Client: The target is the bacterial toxin YoeB: MKISFLEDGWHDYLYWQTQDKKTLKRINQIIKDIQRNPFDGIGKPEPLKFDLSGLWSRRINQEHRLIYQVLDNEIIIIQCRYHY
The starting minibinder is: DDDDNEEDTPEQKRRFRRLLRRYLRRYLRAIASGEFADYDVDSAFDQFALAAKFAFRKKGISTGQHRRGMRRYKSRVYRAIKRALRRYRRRAAQ

The predicted pose of the binder on its target:
Amino acid sequence: MKISFLEDGWHDYLYWQTQDKKTLKRINQIIKDIQRNPFDGIGKPEPLKFDLSGLWSRRINQEHRLIYQVLDNEIIIIQCRYHY
Amino acid sequence: DDDDNEEDTPEQKRRFRRLLRRYLRRYLRAIASGEFADYDVDSAFDQFALAAKFAFRKKGISTGQHRRGMRRYKSRVYRAIKRALRRYRRRAAQ
Repeated sequence: MKISFLEDGWHDYLYWQTQDKKTLKRINQIIKDIQRNPFDGIGKPEPLKFDLSGLWSRRINQEHRLIYQVLDNEIIIIQCRYHY
Repeated sequence: DDDDNEEDTPEQKRRFRRLLRRYLRRYLRAIASGEFADYDVDSAFDQFALAAKFAFRKKGISTGQHRRGMRRYKSRVYRAIKRALRRYRRRAAQ
């Protein structure tokens, strides 16, 4: 299953790489878990609603969320810093 | 990028407030229809702020402007969402 990053997601990922490698490790665990189980698993997977319908959220920690979309053979990481 | 030294112009602040009010009205209608029946207030607020970020980006609002604007209006938005959820739950309990 392919992993893709939108611009925000990639910018956030690089931020963690230089600023907090423990948080980056958590993000990597979540991404691997999404590849195995796109809709269930760690980080309290939650489908988003309203204008975000079709997207999913996983909790990185209290402050941060990983927002993603599941396509046929691809996971798109939309953002992984802040919860908005 | 979490720098409070940056200032928005009065025009930028007025535009953000207008976009926020219009978008919040749409969101409050979705709450009233039951779309967020299982959400707590914090989750509904977080999702509002996230959805607004993407919607306003299409209108030329930068990430920094969005964060500053949401900080300015957080209490007002939070209270409006809380009130709407409370009203919905009261009706659903009848």
Where do they meet?

Consultant: Binder helix 1 and the following loop cover target loop residues K49 to D51. Helix 2 reaches the target's L52, I67, Q79 and D8, and joins helix 3 around its C-terminal Y82 to Y84. Every structure and binding effect here is computed, not measured.

Client: In the first trial, is F54M with R67V a gain, a loss or neutral?

Consultant: A large predicted loss. In helix 2, F54 rests against target L52, which methionine only grazes. In helix 3, valine keeps R67's contact with target Y82 but removes a charge. Either mutation could be responsible.

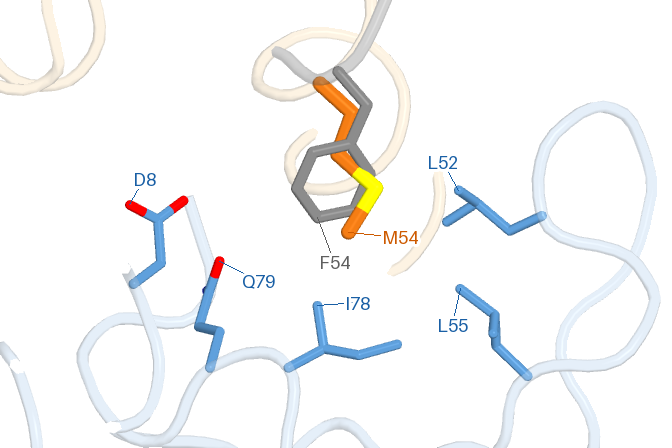
F54M near target L52, L55 and I78, with the old side chain gray, the new orange and target residues blue. Dashes in these pictures mark polar contacts in a single prediction; the description keeps to bonds found in a majority of the models.

Client: After Q12E, Q47N and A49V, does the binder bind more or less avidly?

Consultant: Apparently neither; predicted binding holds. Binder position 12 stays off the target. In helix 2, N47 keeps glutamine's hydrogen bond to the target K49 backbone, and V49 meets target Y84 as alanine does.

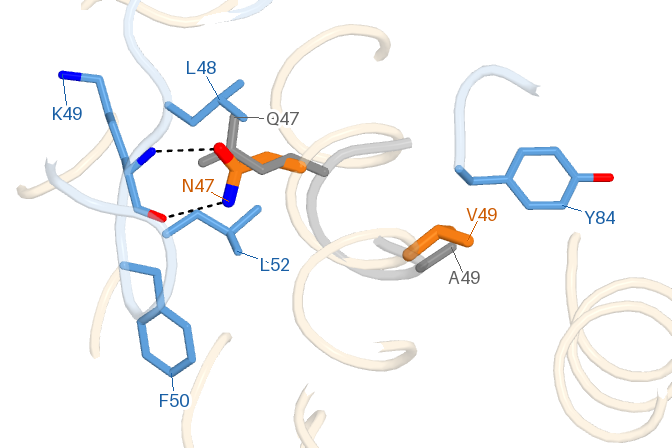
Q47N and A49V with target L48, K49 and Y84.

Client: Does R26K with A49V and R57K damage binding?

Consultant: It does; predicted binding suffers. K26 still touches target F50 but loses arginine's salt bridge to D51, a plausible cause. K57 keeps the bridge to target D8, and V49 stays on Y84.

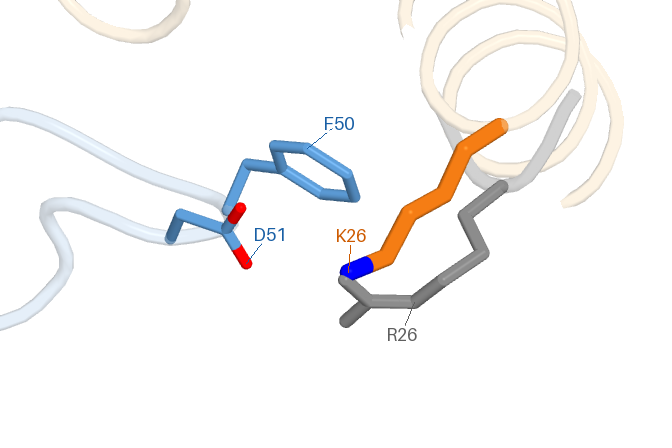
R26K beside target F50 and D51.

Client: Does F54M with R57I disrupt association?

Consultant: Yes, the model has it disrupted. M54 does reach target L52 here, but isoleucine cannot replace R57's salt bridge to target D8. That may matter, though both mutations are suspects.

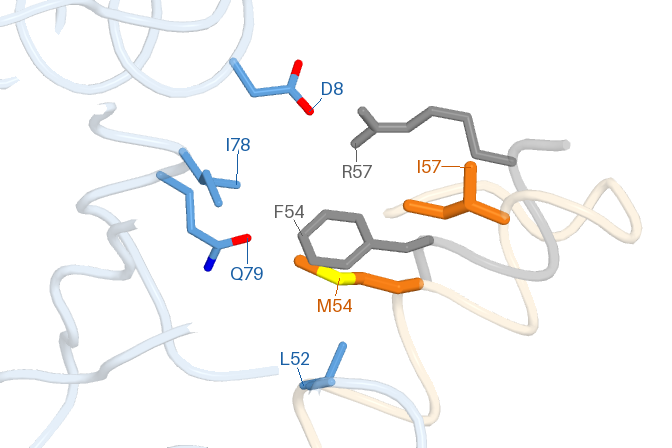
F54M and R57I near target L52 and D8.

Client: Would swapping the running best for F45M with R57S improve our hit?

Consultant: No, a predicted setback. Binder F45 only brushes target Y84, and methionine loses that touch. Serine gives up the bridge to target D8, probably the greater cost.

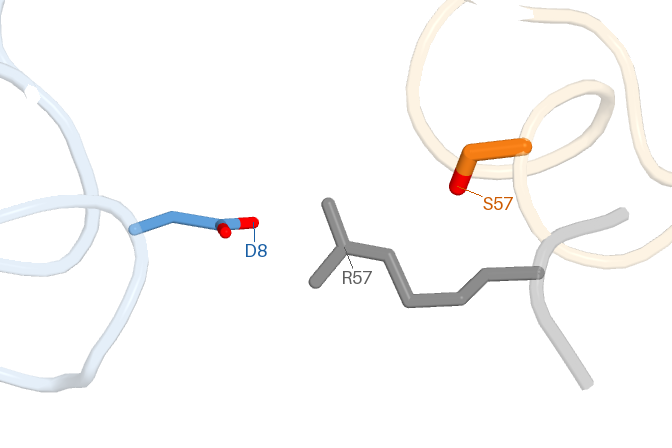
R57S opposite target D8.

Client: How would you label R26H, Y27N and K53S?

Consultant: A large predicted loss. The binder shifts: H26 and N27 leave target F50 for E7 and L6, and binder Y23 and A30 lose F50 too. S53 lacks lysine's hydrogen bond to target Q79. Helix 1 seems to have lost its anchor.

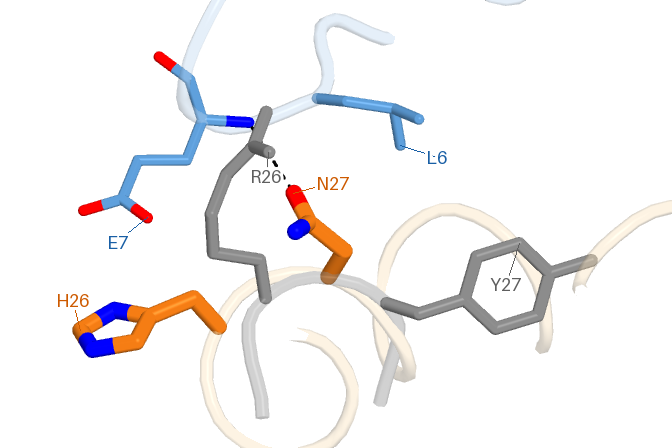
R26H and Y27N near target L6 and E7, with the old binder laid onto the new pose.

Client: More or less avid after Y27A and F36Y?

Consultant: Much less, the prediction suggests. A27 still touches target F50, and Y36 in the binder's loop keeps K49 and F50. Alanine offers far less surface and tyrosine adds a hydroxyl, but this trial cannot separate their effects.

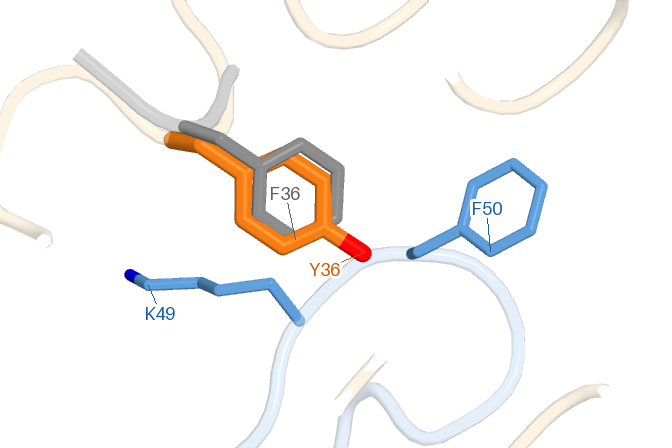
F36Y beside target K49 and F50.

Client: Assess whether A51L damages binding.

Consultant: It does, in the model. A51 in helix 2 sits against target L52. Leucine reaches F50 too, but binder L50 loses L52, and binder Y23 and E35 lose their hydrogen bonds to that target loop. The extra bulk probably displaces its neighbors.

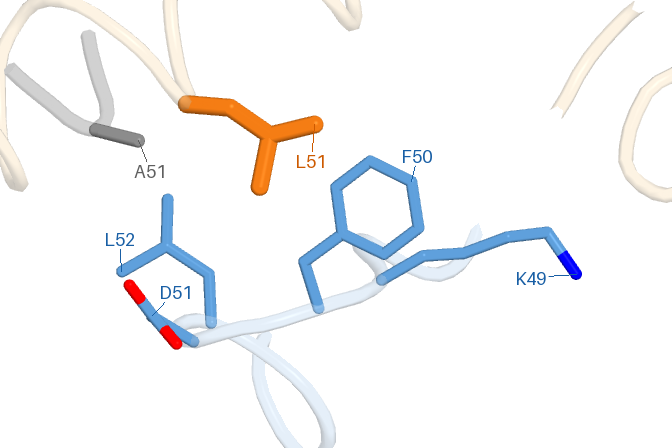
A51L beside target F50 and L52.

Client: Does R17K with F36L disrupt association?

Consultant: No, association is predicted to improve, making this the running best. Binder position 17 makes no lasting target contact either way. L36 keeps target K49 and releases F50, while binder F45 settles against Y84. Leucine may fit the loop better, though it isn't tested alone.

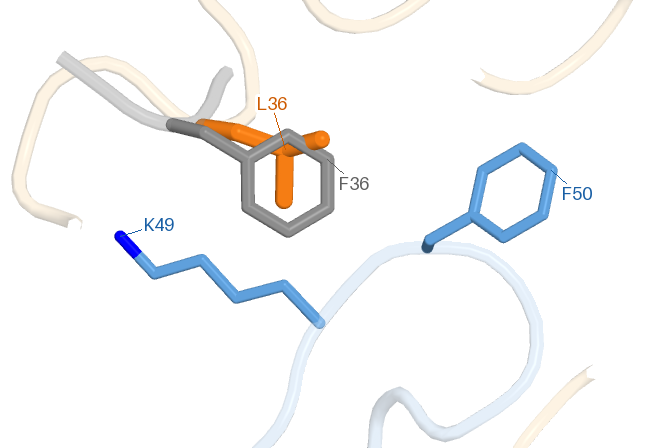
F36L beside target K49 and F50.

Client: Would switching to Y27M improve our hit?

Consultant: No, a large predicted setback. Methionine still meets target F50, but binder L50 loses Y84. Tyrosine's flat, rigid ring probably seats helix 1 on F50 better than a flexible chain does.

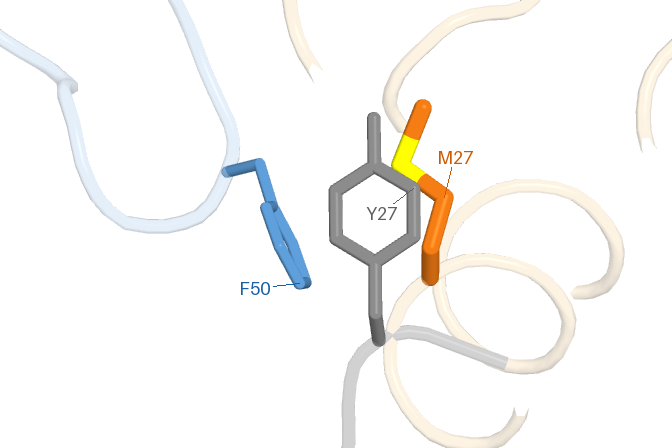
Y27M against target F50.

Client: Gain, loss or neutral for Q47N alone?

Consultant: A predicted gain, and it is carried forward. Asparagine keeps the hydrogen bond to the target K49 backbone and leans on K49 instead of L48. Binder S43 gains a hydrogen bond to target E46, and binder D46 a salt bridge to R65. The shorter chain may seat helix 2 better, though its earlier appearance, among other mutations, brings no net gain.

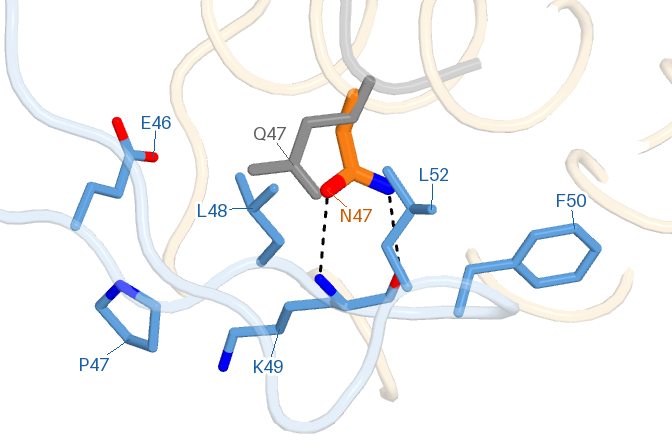
Q47N near target E46, L48 and K49.

Client: Is binding more or less avid after L36Y?

Consultant: Much less, by prediction. Tyrosine adds contact with target F50 and a hydrogen bond to its backbone, but binder Y39 loses its bond to the K49 backbone. The larger ring may disturb the binder's loop.

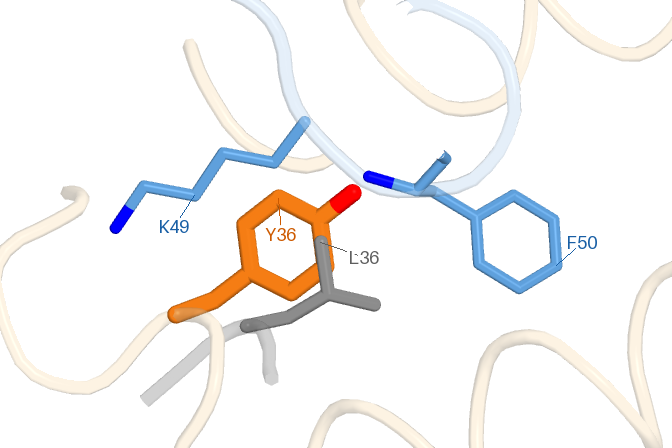
L36Y beside target K49 and F50.

Client: Does Y27V with R57E harm binding?

Consultant: It does; computed binding suffers. V27 touches target F50, but binder Y23 loses it. E57 replaces the salt bridge to target D8 with a like charge, which should repel. Both could contribute.

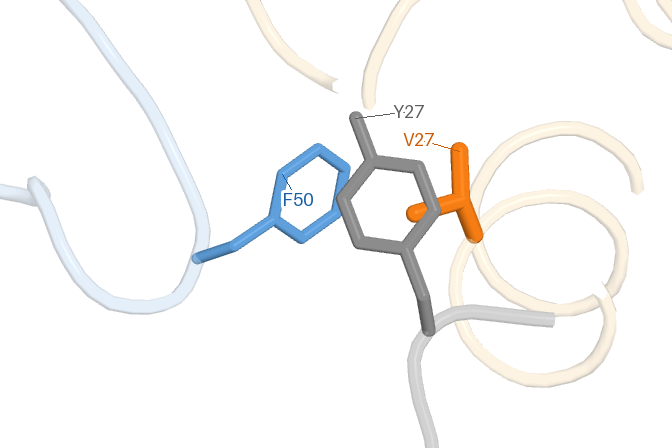
Y27V against target F50.

Client: Do Y23M, Y39Q and N47M disrupt association?

Consultant: Yes, in the prediction. M23 keeps target F50 but loses the hydrogen bond to D51. Q39 abandons tyrosine's contacts with target E46, P47 and K49. M47 touches L48 and K49 without asparagine's backbone bond. The lost polar links may together explain it.

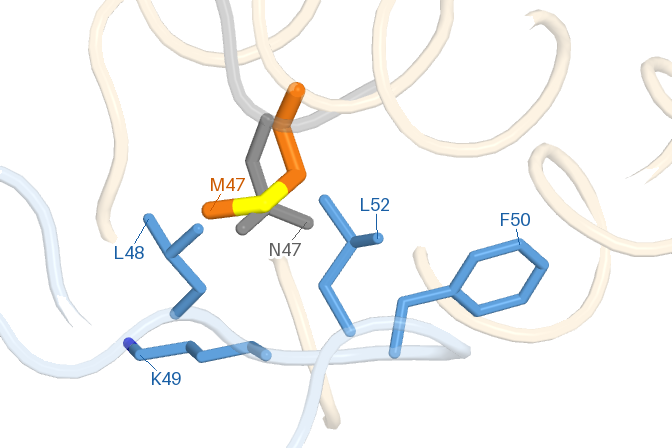
N47M beside target L48 and K49.

Client: Would swapping in H66F improve our hit?

Consultant: No, it's predicted to be a lateral change. In helix 3, phenylalanine lies against target Y84, which histidine only skims, but that alone seems insufficient.

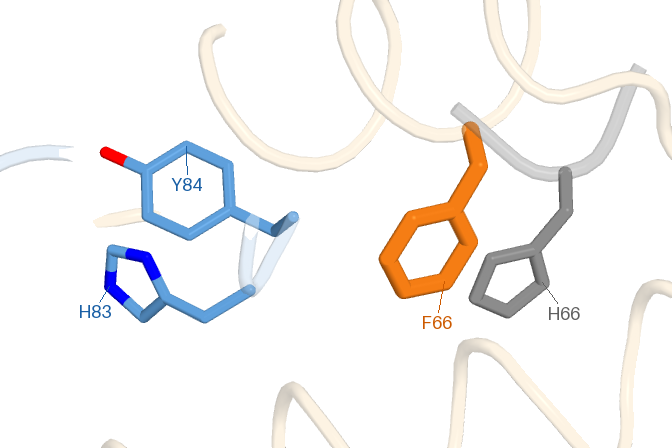
H66F near target H83 and Y84.

Client: What label do A49S, L50V and M70R get?

Consultant: A large predicted loss, with no reliable placement of the binder. In the running best, all three original residues touch target Y84, and L50 also reaches L52 and I67. Shrinking L50 and making the others polar plausibly undermines this hydrophobic patch.

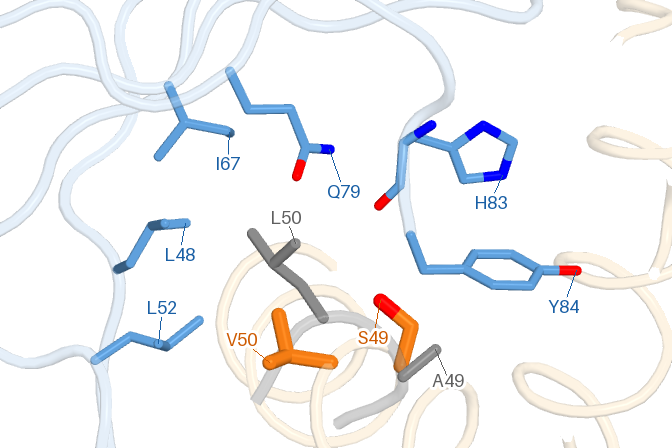
L50V and A49S near target L52, I67 and Y84, with the variant laid onto the earlier design's pose.

Client: More or less avid after F45A, H66F and G69L?

Consultant: More avid in the model, so this becomes the running best. A45 gives up target Y84, F66 takes it up, and binder K53 gains a hydrogen bond to its backbone. Binder N47 switches its bond from target K49 to E46. L69 has no lasting target contact but may steady helix 3. Since H66F alone is neutral, the gain appears to need one or both companions.

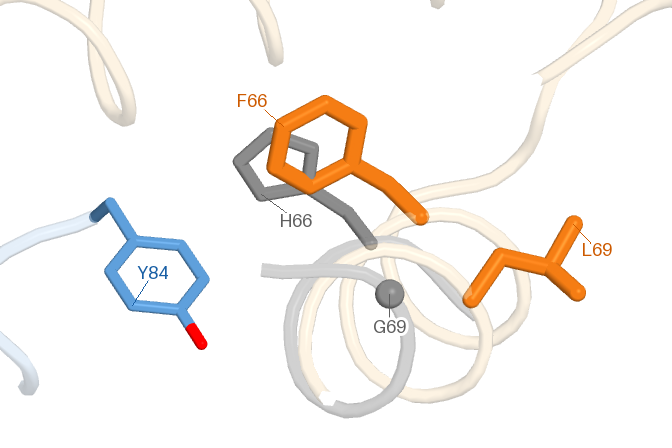
H66F and G69L near target Y84.

Client: Do L36M, D46E and F54Y damage binding?

Consultant: They don't; predicted binding is stable, and the running best stays. M36 keeps target K49. E46 keeps the bridge to target R65 but loses the hydrogen bond to H83. Y54 trades nonpolar contact with target L52 and I78 for hydrogen bonds to D8 and Q79. These exchanges may cancel.

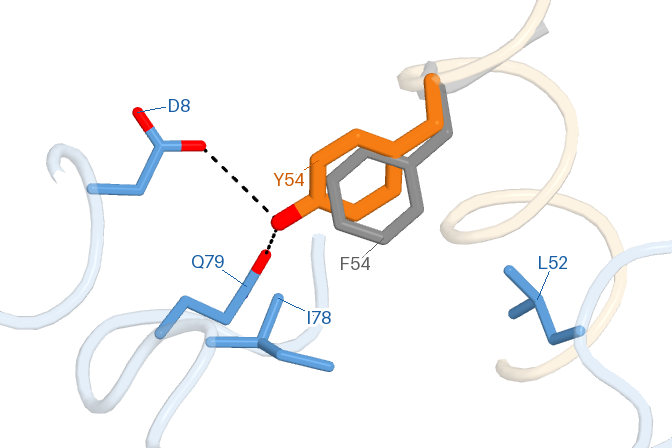
F54Y among target D8, L52, I78 and Q79.

Client: Which design is best overall?

Consultant: The one carrying R17K, F36L, F45A, Q47N, H66F and G69L. It is predicted to bind far better than the start, with a confidently modelled interface.
Its sequence is: DDDDNEEDTPEQKRRFKRLLRRYLRRYLRAIASGELADYDVDSAADNFALAAKFAFRKKGISTGQFRRLMRRYKSRVYRAIKRALRRYRRRAAQ

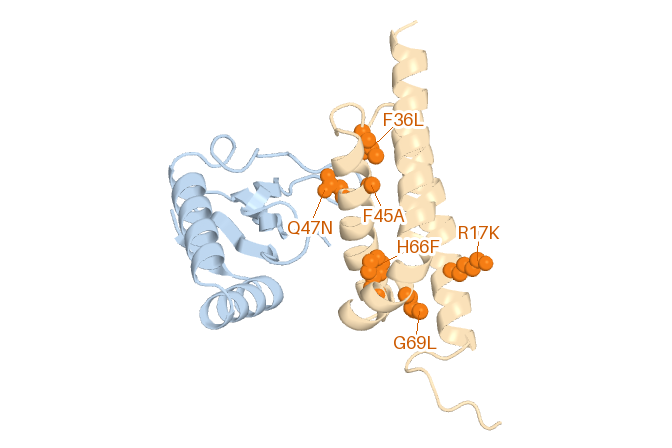
The final complex, with the target pale blue, the binder pale orange and side chains that differ from the start as orange spheres.

Client: What does this target want from a binder?

Consultant: The predictions favor enclosing target F50 with binder Y23, R26, A30 and an aromatic Y27. Target K49 suits an aliphatic residue at binder position 36, alongside Y39, and position 47 favors a short, polar asparagine. Target L52 suits hydrophobic L50, small A51 and a ring at 54, while binder A49, L50, K53, F66 and R67 surround target Y84.

They also favor complementary charges: binder R26 and R57 opposite target D51 and D8, and an acid at binder position 46 opposite target R65. They disfavor replacing Y27, tyrosine at 36, bulk at 51, and losing or reversing the charge at 57. Shrinking L50 while making its neighbors polar also fares badly, though that evidence, like the evidence for 57, comes only from combined mutations.